Antibody Fv design against an XRE family transcriptional regulator

The target is a DNA-binding XRE family transcriptional regulator from Bacillota.

Target sequence: MEERPNNLLEARKSAGLSRNKAAEDLKVDPKTLYRYENGTQCPNVYVAIRLSEYYHRTVKELFPPRSGI

Starting Fv, each chain numbered sequentially: VH: QVQLVQSGAEVKKPGASVKVSCKAFGYTFTSDRIHWVRQAPGQGLEWVGWILPSIGITRYAQKFQGRVTMTRDTSISTAYMELSRLRSDDTAVYYCARDERLGGTSILDYWGQGTMVTVSS VL: DIQMTQSPSSVSASVGDRVTIACQASQSISDYLNWYQQRPGKAPQLLIYKASILHSGVPSRFSGSGSGTDFTLTINSLQPEDFATYYCQQNLRQTFTFGGGTKLEIK

This is the structural model for those sequences.
């Protein structure tokens, strides 16, 4: 079973952004963004949409289904 | 049909500011970045920056930091670029372009018609 | 900012010729490289994205290759409509940079 629930960290690093800069832009606490990235806290659908727009990735790309589509 | 329509040509004196508009049609304005790209007469393309209309964040080329401001009005699907402290080498056509995600990358697939800004003393 | 260097700055060629245009990045951009064609008085149009993928409606005589820092655009069997200026553009990270352009002129 994979331990990576999402691709948020990869999206942020691909954009060349520090967590603090991304958190500032997204209007979330940096600790909350860290918890989203490591999968210990799940964003609600509205925050997921904001993440999708910010990283220019679909929600499905950021939060892919487990094994298969 | 996706279309970007820009405001008309401007003539400005050095030291003034200019604000160019870009109205979007045929897609969800808030979901995709709008880029600004300029081209001086006889010269190449120069990226100025982008705005993400949904949350209003911007990125600017380092050369324009401190002189450019990009804004938007989501109620009329319009993006704006304002360039201040104009000088003669700011004379260029200014394009807006839609940033679309395609095949795992970003592309500028739809461009406005361009706005000529002339800065002369 | 990542610098993009295009060569040559101009090239003269005849209809039917094969032309190659080079683009070099100041640091690795993987395959995050697009090619645009600009005809005089017009806005640019996308030709190739992700280094090698033809955009919809682009003729198969256009091809792109490369990864990392060195990229090429090749036009096989030039047509009259291909005489234009060509730009590479990197989109790694959240910033964009264009190459200086290559003007393709009829000989």
């Amino acid at each position: 079973m994979e331990e990576r629930p999402n691709n948020l960290l990869e999206a942020r690093k691909s954009a060349g952004l520090s967590r603090n800069k991304a958190a500032e832009d997204l209007k979330v606490d940096p600790k909350t963004l860290y918890r989203y990235e490591n999968g210990t806290q799940c964003p609600n659908v509205y925050v997921a949409i904001r993440l999708s727009e910010y990283y220019h990735r679909t929600v499905k790309e950021l939060f892919p289904p487990r094994s298969g589509i | 049909q996706v279309q970007l329509v820009q405001s008309g040509a401007e003539v400005k004196k050095p030291g003034a500011s200019v604000k160019v508009s870009c109205k979007a049609f045929g897609y969800t304005f808030t979901s995709d970045r709008i880029h600004w790209v300029r081209q001086a007469p006889g010269q190449g393309l120069e990226w100025v920056g982008w705005i993400l209309p949904s949350i209003g964040i911007t990125r600017y080329a380092q050369k324009f930091q401190g002189r450019v401001t990009m804004t938007r009005d989501t109620s009329i699907s319009t993006a704006y670029m304002e360039l201040s402290r104009l000088r003669s080498d700011d004379t260029a056509v200014y394009y807006c372009a839609r940033d679309e995600r395609l095949g795992g990358t970003s592309i500028l697939d739809y461009w406005g018609q361009g706005t000529m800004v002339t800065v002369s003393s | 900012d990542i610098q993009m260097t295009q060569s040559p700055s101009s090239v003269s060629a005849s209809v039917g010729d094969r032309v190659t245009i080079a683009c070099q990045a100041s640091q690795s951009i993987s395959d995050y490289l697009n090619w645009y064609q600009q005809r005089p008085g017009k806005a640019p149009q996308l030709l190739i994205y992700k280094a090698s993928i033809l955009h919809s409606g682009v003729p198969s005589r256009f091809s792109g290759s490369g990864s990392g820092t060195d990229f090429t655009l090749t036009i096989n069997s030039l047509q009259p409509e291909d005489f234009a200026t060509y730009y590479c553009q990197q989109n790694l990270r959240q910033t964009f940079t264009f190459g200086g352009g290559t003007k393709l002129e009829i000989k």

Every structure and every effect of a swap described here comes from computational prediction, and none is measured.

Mutant 1. Heavy Asp99→Leu replaces a CDR-H3 aspartate that hydrogen-bonds to His56, in a loop of the target. Predicted binding is greatly improved over the starting design, and this mutant becomes the incumbent. The leucine rests against the same histidine, and light Leu92 gains contact with target Ser14. Nonpolar packing probably serves better here than a carboxylate, which must shed water to make its hydrogen bond.

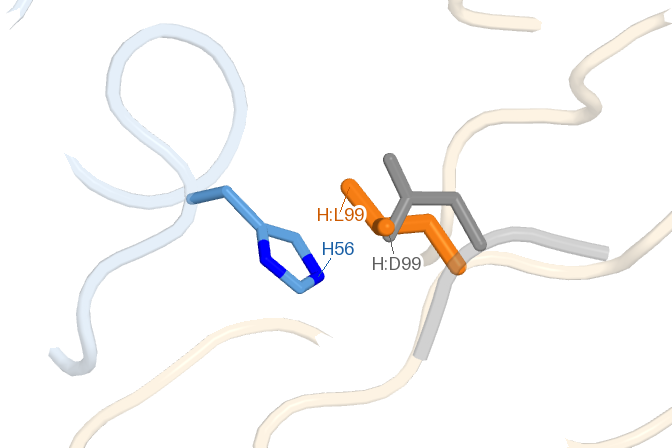
Heavy Asp99→Leu beside target His56, with the old side chain gray, the new one orange and the target blue. Here and below, any dashes link polar atoms that lie close in one sampled model; only those that persist from model to model count as bonds in the text.

Mutant 2. Heavy Ile55→Tyr + heavy Arg101→Asp alters two loops. The CDR-H2 isoleucine grazes target Asp25 and Arg50. The CDR-H3 arginine lies against target His56 and the like-charged Arg57, hydrogen-bonds to the His56 backbone and forms a salt bridge with target Glu61. The predicted effect is strongly negative, and the incumbent stays. No reliable complex emerges, so new contacts cannot be read. An acid facing target Glu61 is a plausible cause, though the tyrosine may contribute.

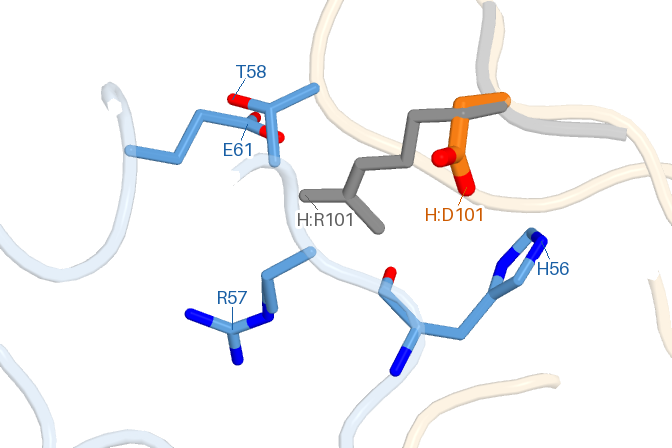
Heavy Arg101→Asp, overlaid on the incumbent's pose, with target His56, Arg57, Thr58 and Glu61.

Mutant 3. Heavy Ile55→Leu + light Arg93→Tyr changes the isoleucine near target Asp25 and Arg50, and a CDR-L3 arginine that hydrogen-bonds to the backbone of target Ser14 and covers Ala15 and Gly16. Predicted binding is reduced, so neither swap is kept. The leucine meets target Arg50. The tyrosine lies on target Ser14 and Ala15, with a backbone-to-backbone hydrogen bond to the serine, while light Leu92 loses its contact there. A rigid ring may follow this helix end less well than arginine, but the two swaps cannot be separated.

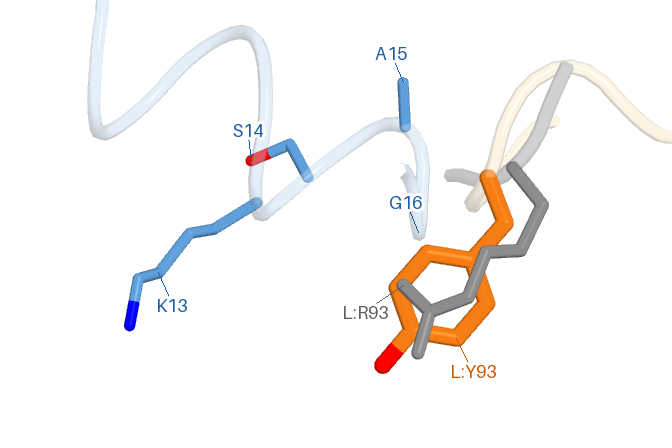
Light Arg93→Tyr with target Lys13, Ser14, Ala15 and Gly16.

Mutant 4. Light Arg93→Gly changes only the arginine that spans target Ser14 to Gly16. The predicted effect is negative, and the arginine stays. Glycine only brushes target Ser14 and Ala15. Light Gln94 picks up target Leu17, but light Leu92 again leaves target Ser14. The long side chain seems to help seat CDR-L3 on the end of the helix.

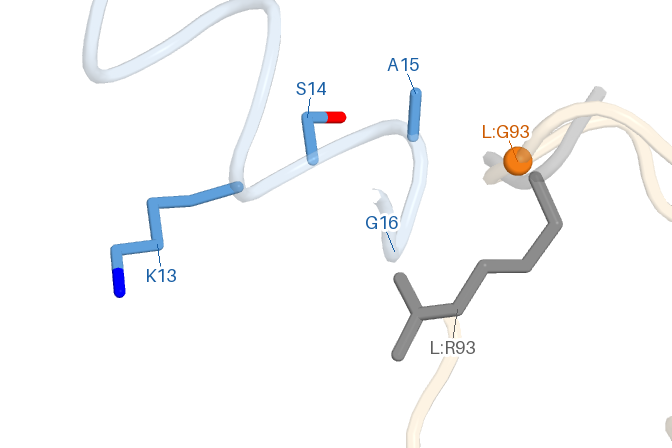
Light Arg93→Gly beside target residues Lys13 through Gly16.

Mutant 5. Heavy Ser31→Lys + heavy Leu99→His replaces a CDR-H1 serine that just reaches target Glu53 and the leucine resting on target His56. Predicted binding is sharply reduced, and the incumbent stands. The Fv cannot be placed with confidence. Losing nonpolar packing at heavy position 99 would agree with mutant 1, although the lysine could also be responsible.

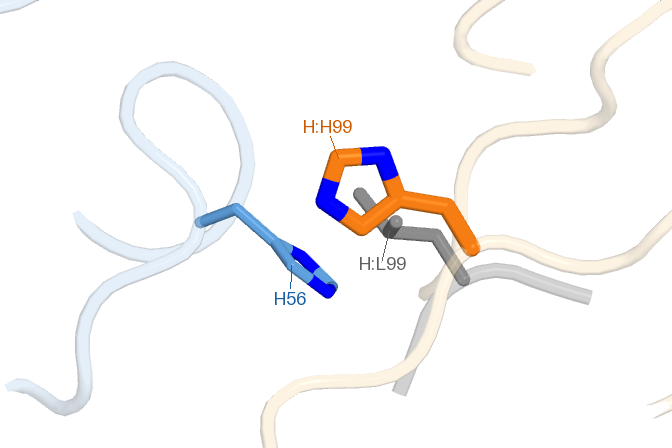
Heavy Leu99→His next to target His56.

Mutant 6. Heavy Ile55→His puts an imidazole where isoleucine skims target Asp25 and Arg50. Predicted binding is essentially unchanged, and the isoleucine is retained. The histidine packs against target Arg50, and heavy Ser106 gains packing with target His56. These extra contacts apparently bring little net benefit.

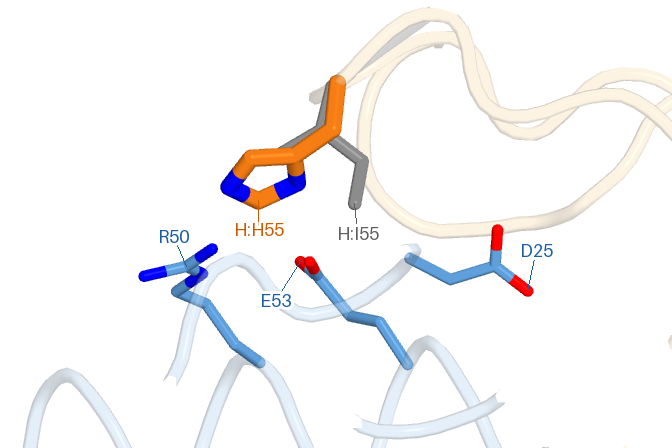
Heavy Ile55→His with target Asp25, Arg50 and Glu53.

Mutant 7. Heavy Glu100→Asn removes the charge from a CDR-H3 residue in marginal contact with target His56. The predicted effect is about neutral, leaving the incumbent in place. Asparagine is just as peripheral, which suggests that the charge alone matters little here.

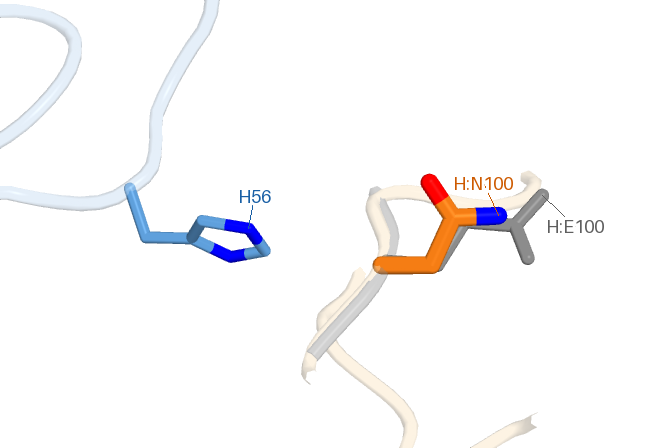
Heavy Glu100→Asn near target His56.

Mutant 8. Heavy Ile55→Lys introduces a positive charge where isoleucine lightly touches target Asp25 and Arg50. Predicted binding is reduced, and the swap is dropped. The lysine lies along target Arg50 and makes no salt bridge with the aspartate. Repulsion from the arginine is a likely reason, consistent with the tolerance of a mostly neutral histidine.

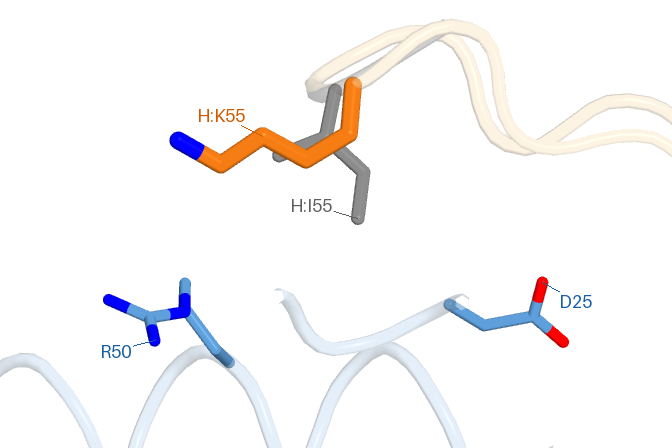
Heavy Ile55→Lys with target Asp25 and Arg50.

Mutant 9. Heavy Ser54→Lys + heavy Ser106→Thr replaces two hydrogen-bonding serines, the first in CDR-H2 and paired with target Glu53, the second in CDR-H3 and paired with target His56. The pair has a large negative predicted effect, and both serines stay. The modelled complex is too uncertain to show contacts. One or both sites may need a small side chain with a precisely placed hydroxyl, even though lysine complements glutamate in charge.

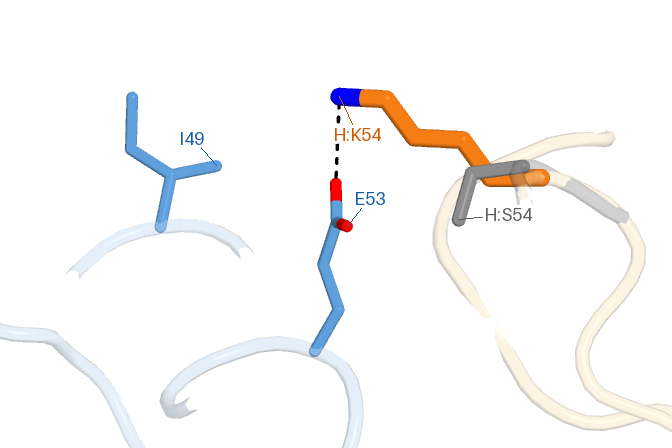
Heavy Ser54→Lys with target Ile49 and Glu53.

Mutant 10. Heavy Glu100→Val puts a branched, nonpolar residue in place of the glutamate that grazes target His56. Predicted binding is improved, making this the incumbent. Valine hardly touches the histidine either, so its contacts do not explain the gain. Since asparagine makes no clear difference, valine's shape or hydrophobicity may be helping to organize the loop.

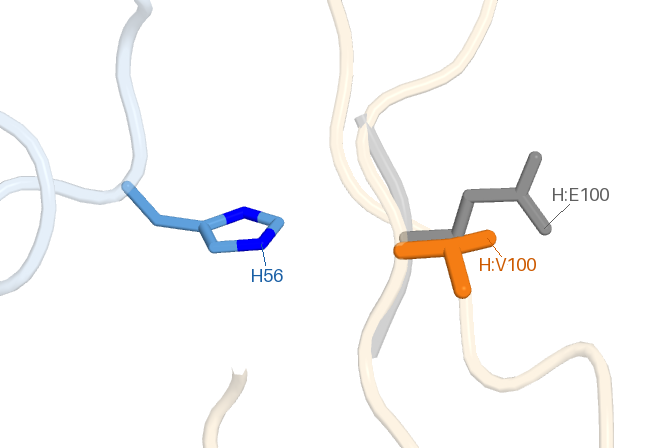
Heavy Glu100→Val near target His56.

Mutant 11. Heavy Leu99→Val + light Arg93→Ser shortens both the leucine on target His56 and the arginine across target Ser14 to Gly16. Predicted binding is greatly reduced, and neither swap carries forward. Valine still packs against the histidine, whereas serine scarcely reaches target Ser14 and Ala15. The lost arginine contacts echo mutant 4, and the shorter valine may add to the cost.

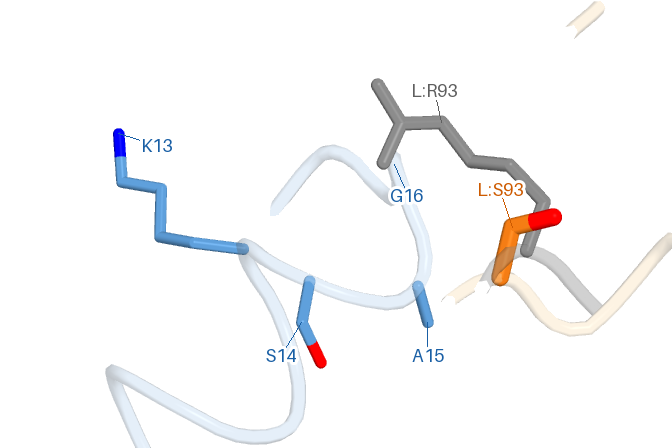
Light Arg93→Ser with target Lys13, Ser14, Ala15 and Gly16.

Mutant 12. Heavy Ile57→Met + heavy Ser106→Tyr changes a CDR-H2 isoleucine that leans on target Tyr54 and the serine that both hydrogen-bonds to and packs against target His56. The predicted effect is strongly negative, so the incumbent holds. No dependable binding arrangement is found. Tyrosine may be too bulky for the serine's place, but the methionine's share is unknown.

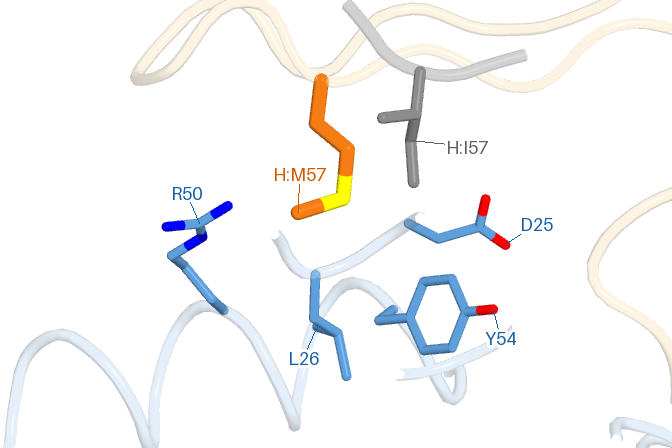
Heavy Ile57→Met with target Asp25, Leu26, Arg50 and Tyr54.

Mutant 13. Heavy Ser106→Asp puts a carboxylate in place of the hydroxyl bonded to target His56. Predicted binding is much reduced, and serine is kept. Aspartate preserves both the hydrogen bond and the packing, while light Leu92 loses target Ser14. So small a change in contacts hardly explains the size of the drop. As at heavy position 99, burying an acid beside this histidine may be costly.

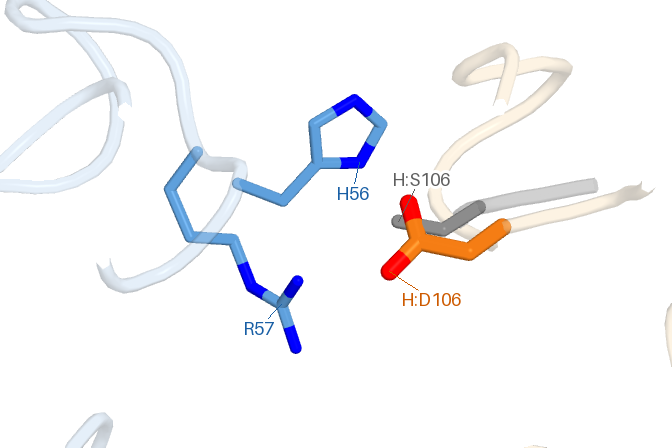
Heavy Ser106→Asp with target His56 and Arg57.

Mutant 14. Heavy Arg101→Ser replaces the arginine that engages target His56, Arg57 and Glu61. A large negative predicted effect leaves the incumbent as it is. Serine hydrogen-bonds to target His56, and heavy Ile57 gains contact with target Asp25, but the arginine's salt bridge and packing are gone. Those interactions appear to outweigh any repulsion from target Arg57.

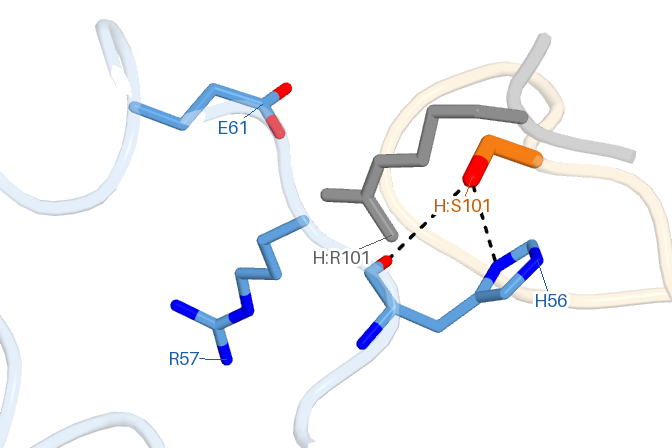
Heavy Arg101→Ser with target His56, Arg57 and Glu61.

Mutant 15. Heavy Ile55→Met + light Gln94→Phe replaces the isoleucine skimming target Asp25 and Arg50, and a CDR-L3 glutamine that touches target Ala15 and hydrogen-bonds to the backbone of target Tyr54. The predicted effect is positive, and both swaps enter the incumbent. Methionine packs against target Arg50 and Tyr54, and heavy Ile57 adds target Asp25. Phenylalanine nestles among target Ala15, Leu17, Tyr54 and Tyr55, with a main-chain hydrogen bond to the alanine's backbone. Broader nonpolar contact around target Tyr54 probably helps, though neither swap can be credited alone.

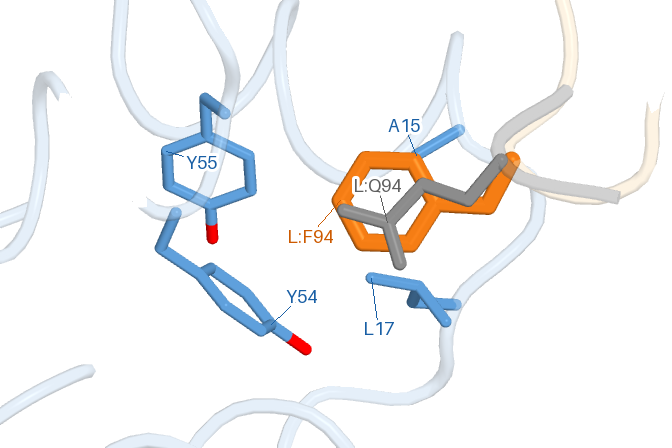
Light Gln94→Phe with target Ala15, Leu17, Tyr54 and Tyr55.

Mutant 16. Heavy Val100→Tyr + heavy Arg101→Tyr changes the valine at the fringe of target His56 and the arginine contacting target His56, Arg57 and Glu61. Predicted binding is reduced, and the pair is set aside. Heavy Tyr100 remains peripheral. Heavy Tyr101 lies against target His56 and Thr58 and hydrogen-bonds to Glu61. That neutral bond may only partly replace the salt bridge, and losing the valine may also count.

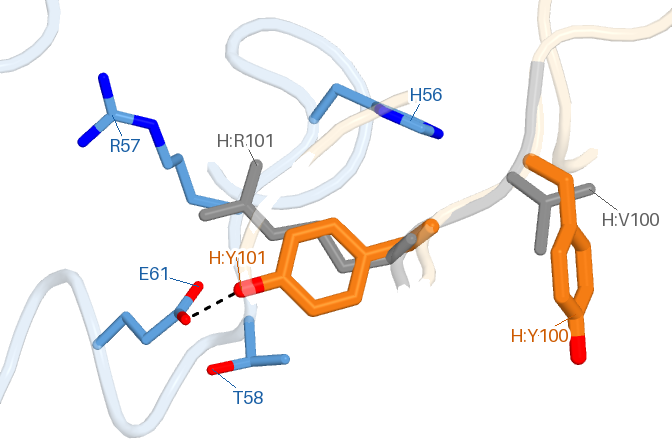
Heavy Val100→Tyr + heavy Arg101→Tyr with target His56, Arg57, Thr58 and Glu61.

Mutant 17. Heavy Leu99→Ser + light Arg93→Leu replaces the leucine on target His56 and the arginine that now touches target Gly16 while bonding to the Ser14 backbone. The incumbent remains, as the predicted effect is negative. Serine barely reaches the histidine, and the new leucine makes only a backbone-to-backbone hydrogen bond with target Ser14. Heavy Ile57 also loses target Tyr54, and light Phe94 loses its hydrogen bond to target Ala15, suggesting a loosening that spreads beyond the swapped sites.

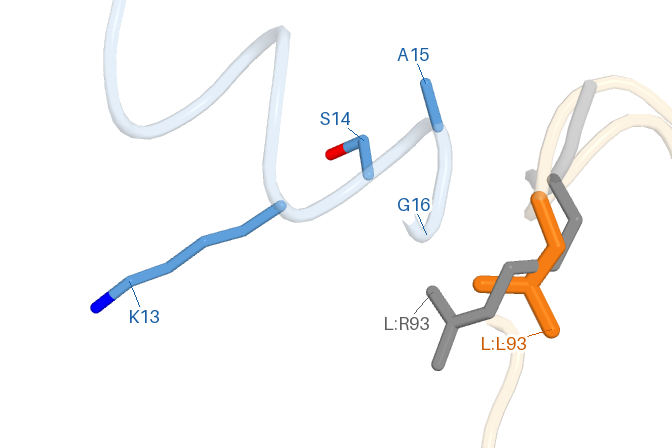
Light Arg93→Leu beside target residues Lys13 through Gly16.

Mutant 18. Heavy Ser31→Asp + light Phe94→His changes the serine just within reach of target Glu53 and the phenylalanine among target Ala15, Leu17, Tyr54 and Tyr55. Predicted binding is reduced, and neither swap is adopted. The aspartate sits close to the like-charged glutamate. Histidine keeps most of the phenylalanine's contacts and hydrogen-bonds to the backbone of target Tyr54, but loses Tyr55. Charge repulsion, poorer nonpolar packing or both could be responsible.

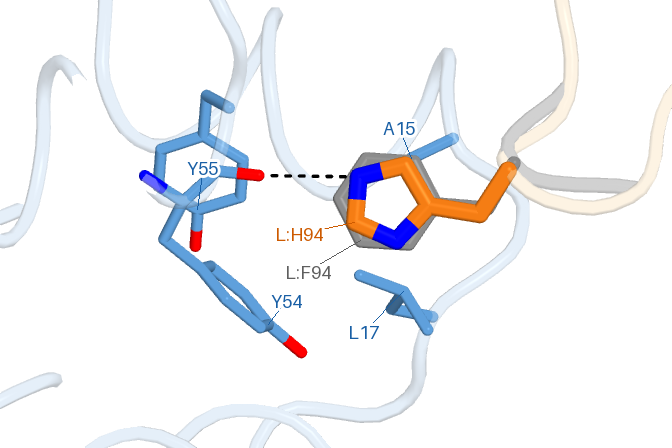
Light Phe94→His with target Ala15, Leu17, Tyr54 and Tyr55.

The best design overall is mutant 15, which carries heavy Ile55→Met + heavy Asp99→Leu + heavy Glu100→Val + light Gln94→Phe. Its interface is modelled with confidence, and its predicted binding is greatly improved over the start.

Final sequence: VH: QVQLVQSGAEVKKPGASVKVSCKAFGYTFTSDRIHWVRQAPGQGLEWVGWILPSMGITRYAQKFQGRVTMTRDTSISTAYMELSRLRSDDTAVYYCARLVRLGGTSILDYWGQGTMVTVSS VL: DIQMTQSPSSVSASVGDRVTIACQASQSISDYLNWYQQRPGKAPQLLIYKASILHSGVPSRFSGSGSGTDFTLTINSLQPEDFATYYCQQNLRFTFTFGGGTKLEIK

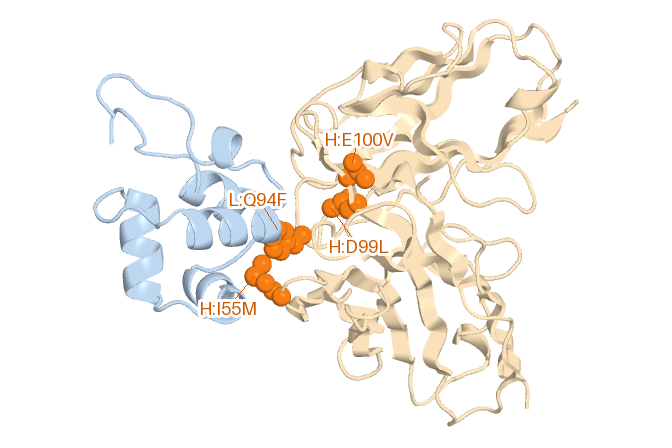
The whole final complex, with the target pale blue, the binder pale orange and side chains that differ from the start as orange spheres.

The predictions favor a binder that surrounds target His56 with CDR-H3: a nonpolar leucine at heavy 99, a small neutral serine at heavy 106, and an arginine at heavy 101 that also reaches target Glu61. Single swaps support each of these, as well as valine at heavy 100, despite its minimal contact. In CDR-L3 the predictions favor arginine at light 93 against the backbone of target Ser14. Phenylalanine at light 94 and methionine at heavy 55 are favored as a pair, adding nonpolar contact around target Tyr54.

The final model also retains hydrogen bonds from heavy Arg33 to the target Tyr54 backbone and from heavy Ser54 to target Glu53, a salt bridge from heavy Arg59 to target Asp25, and packing by heavy Leu52, heavy Ile57 and light Leu92. None of these is tested by a single swap.

The predictions disfavor aspartate at heavy 99 or 106, lysine at heavy 55 beside target Arg50, and very small residues in place of heavy Arg101 or light Arg93. On the weaker evidence of paired swaps, they also argue against enlarging heavy Ser54 or Ser106.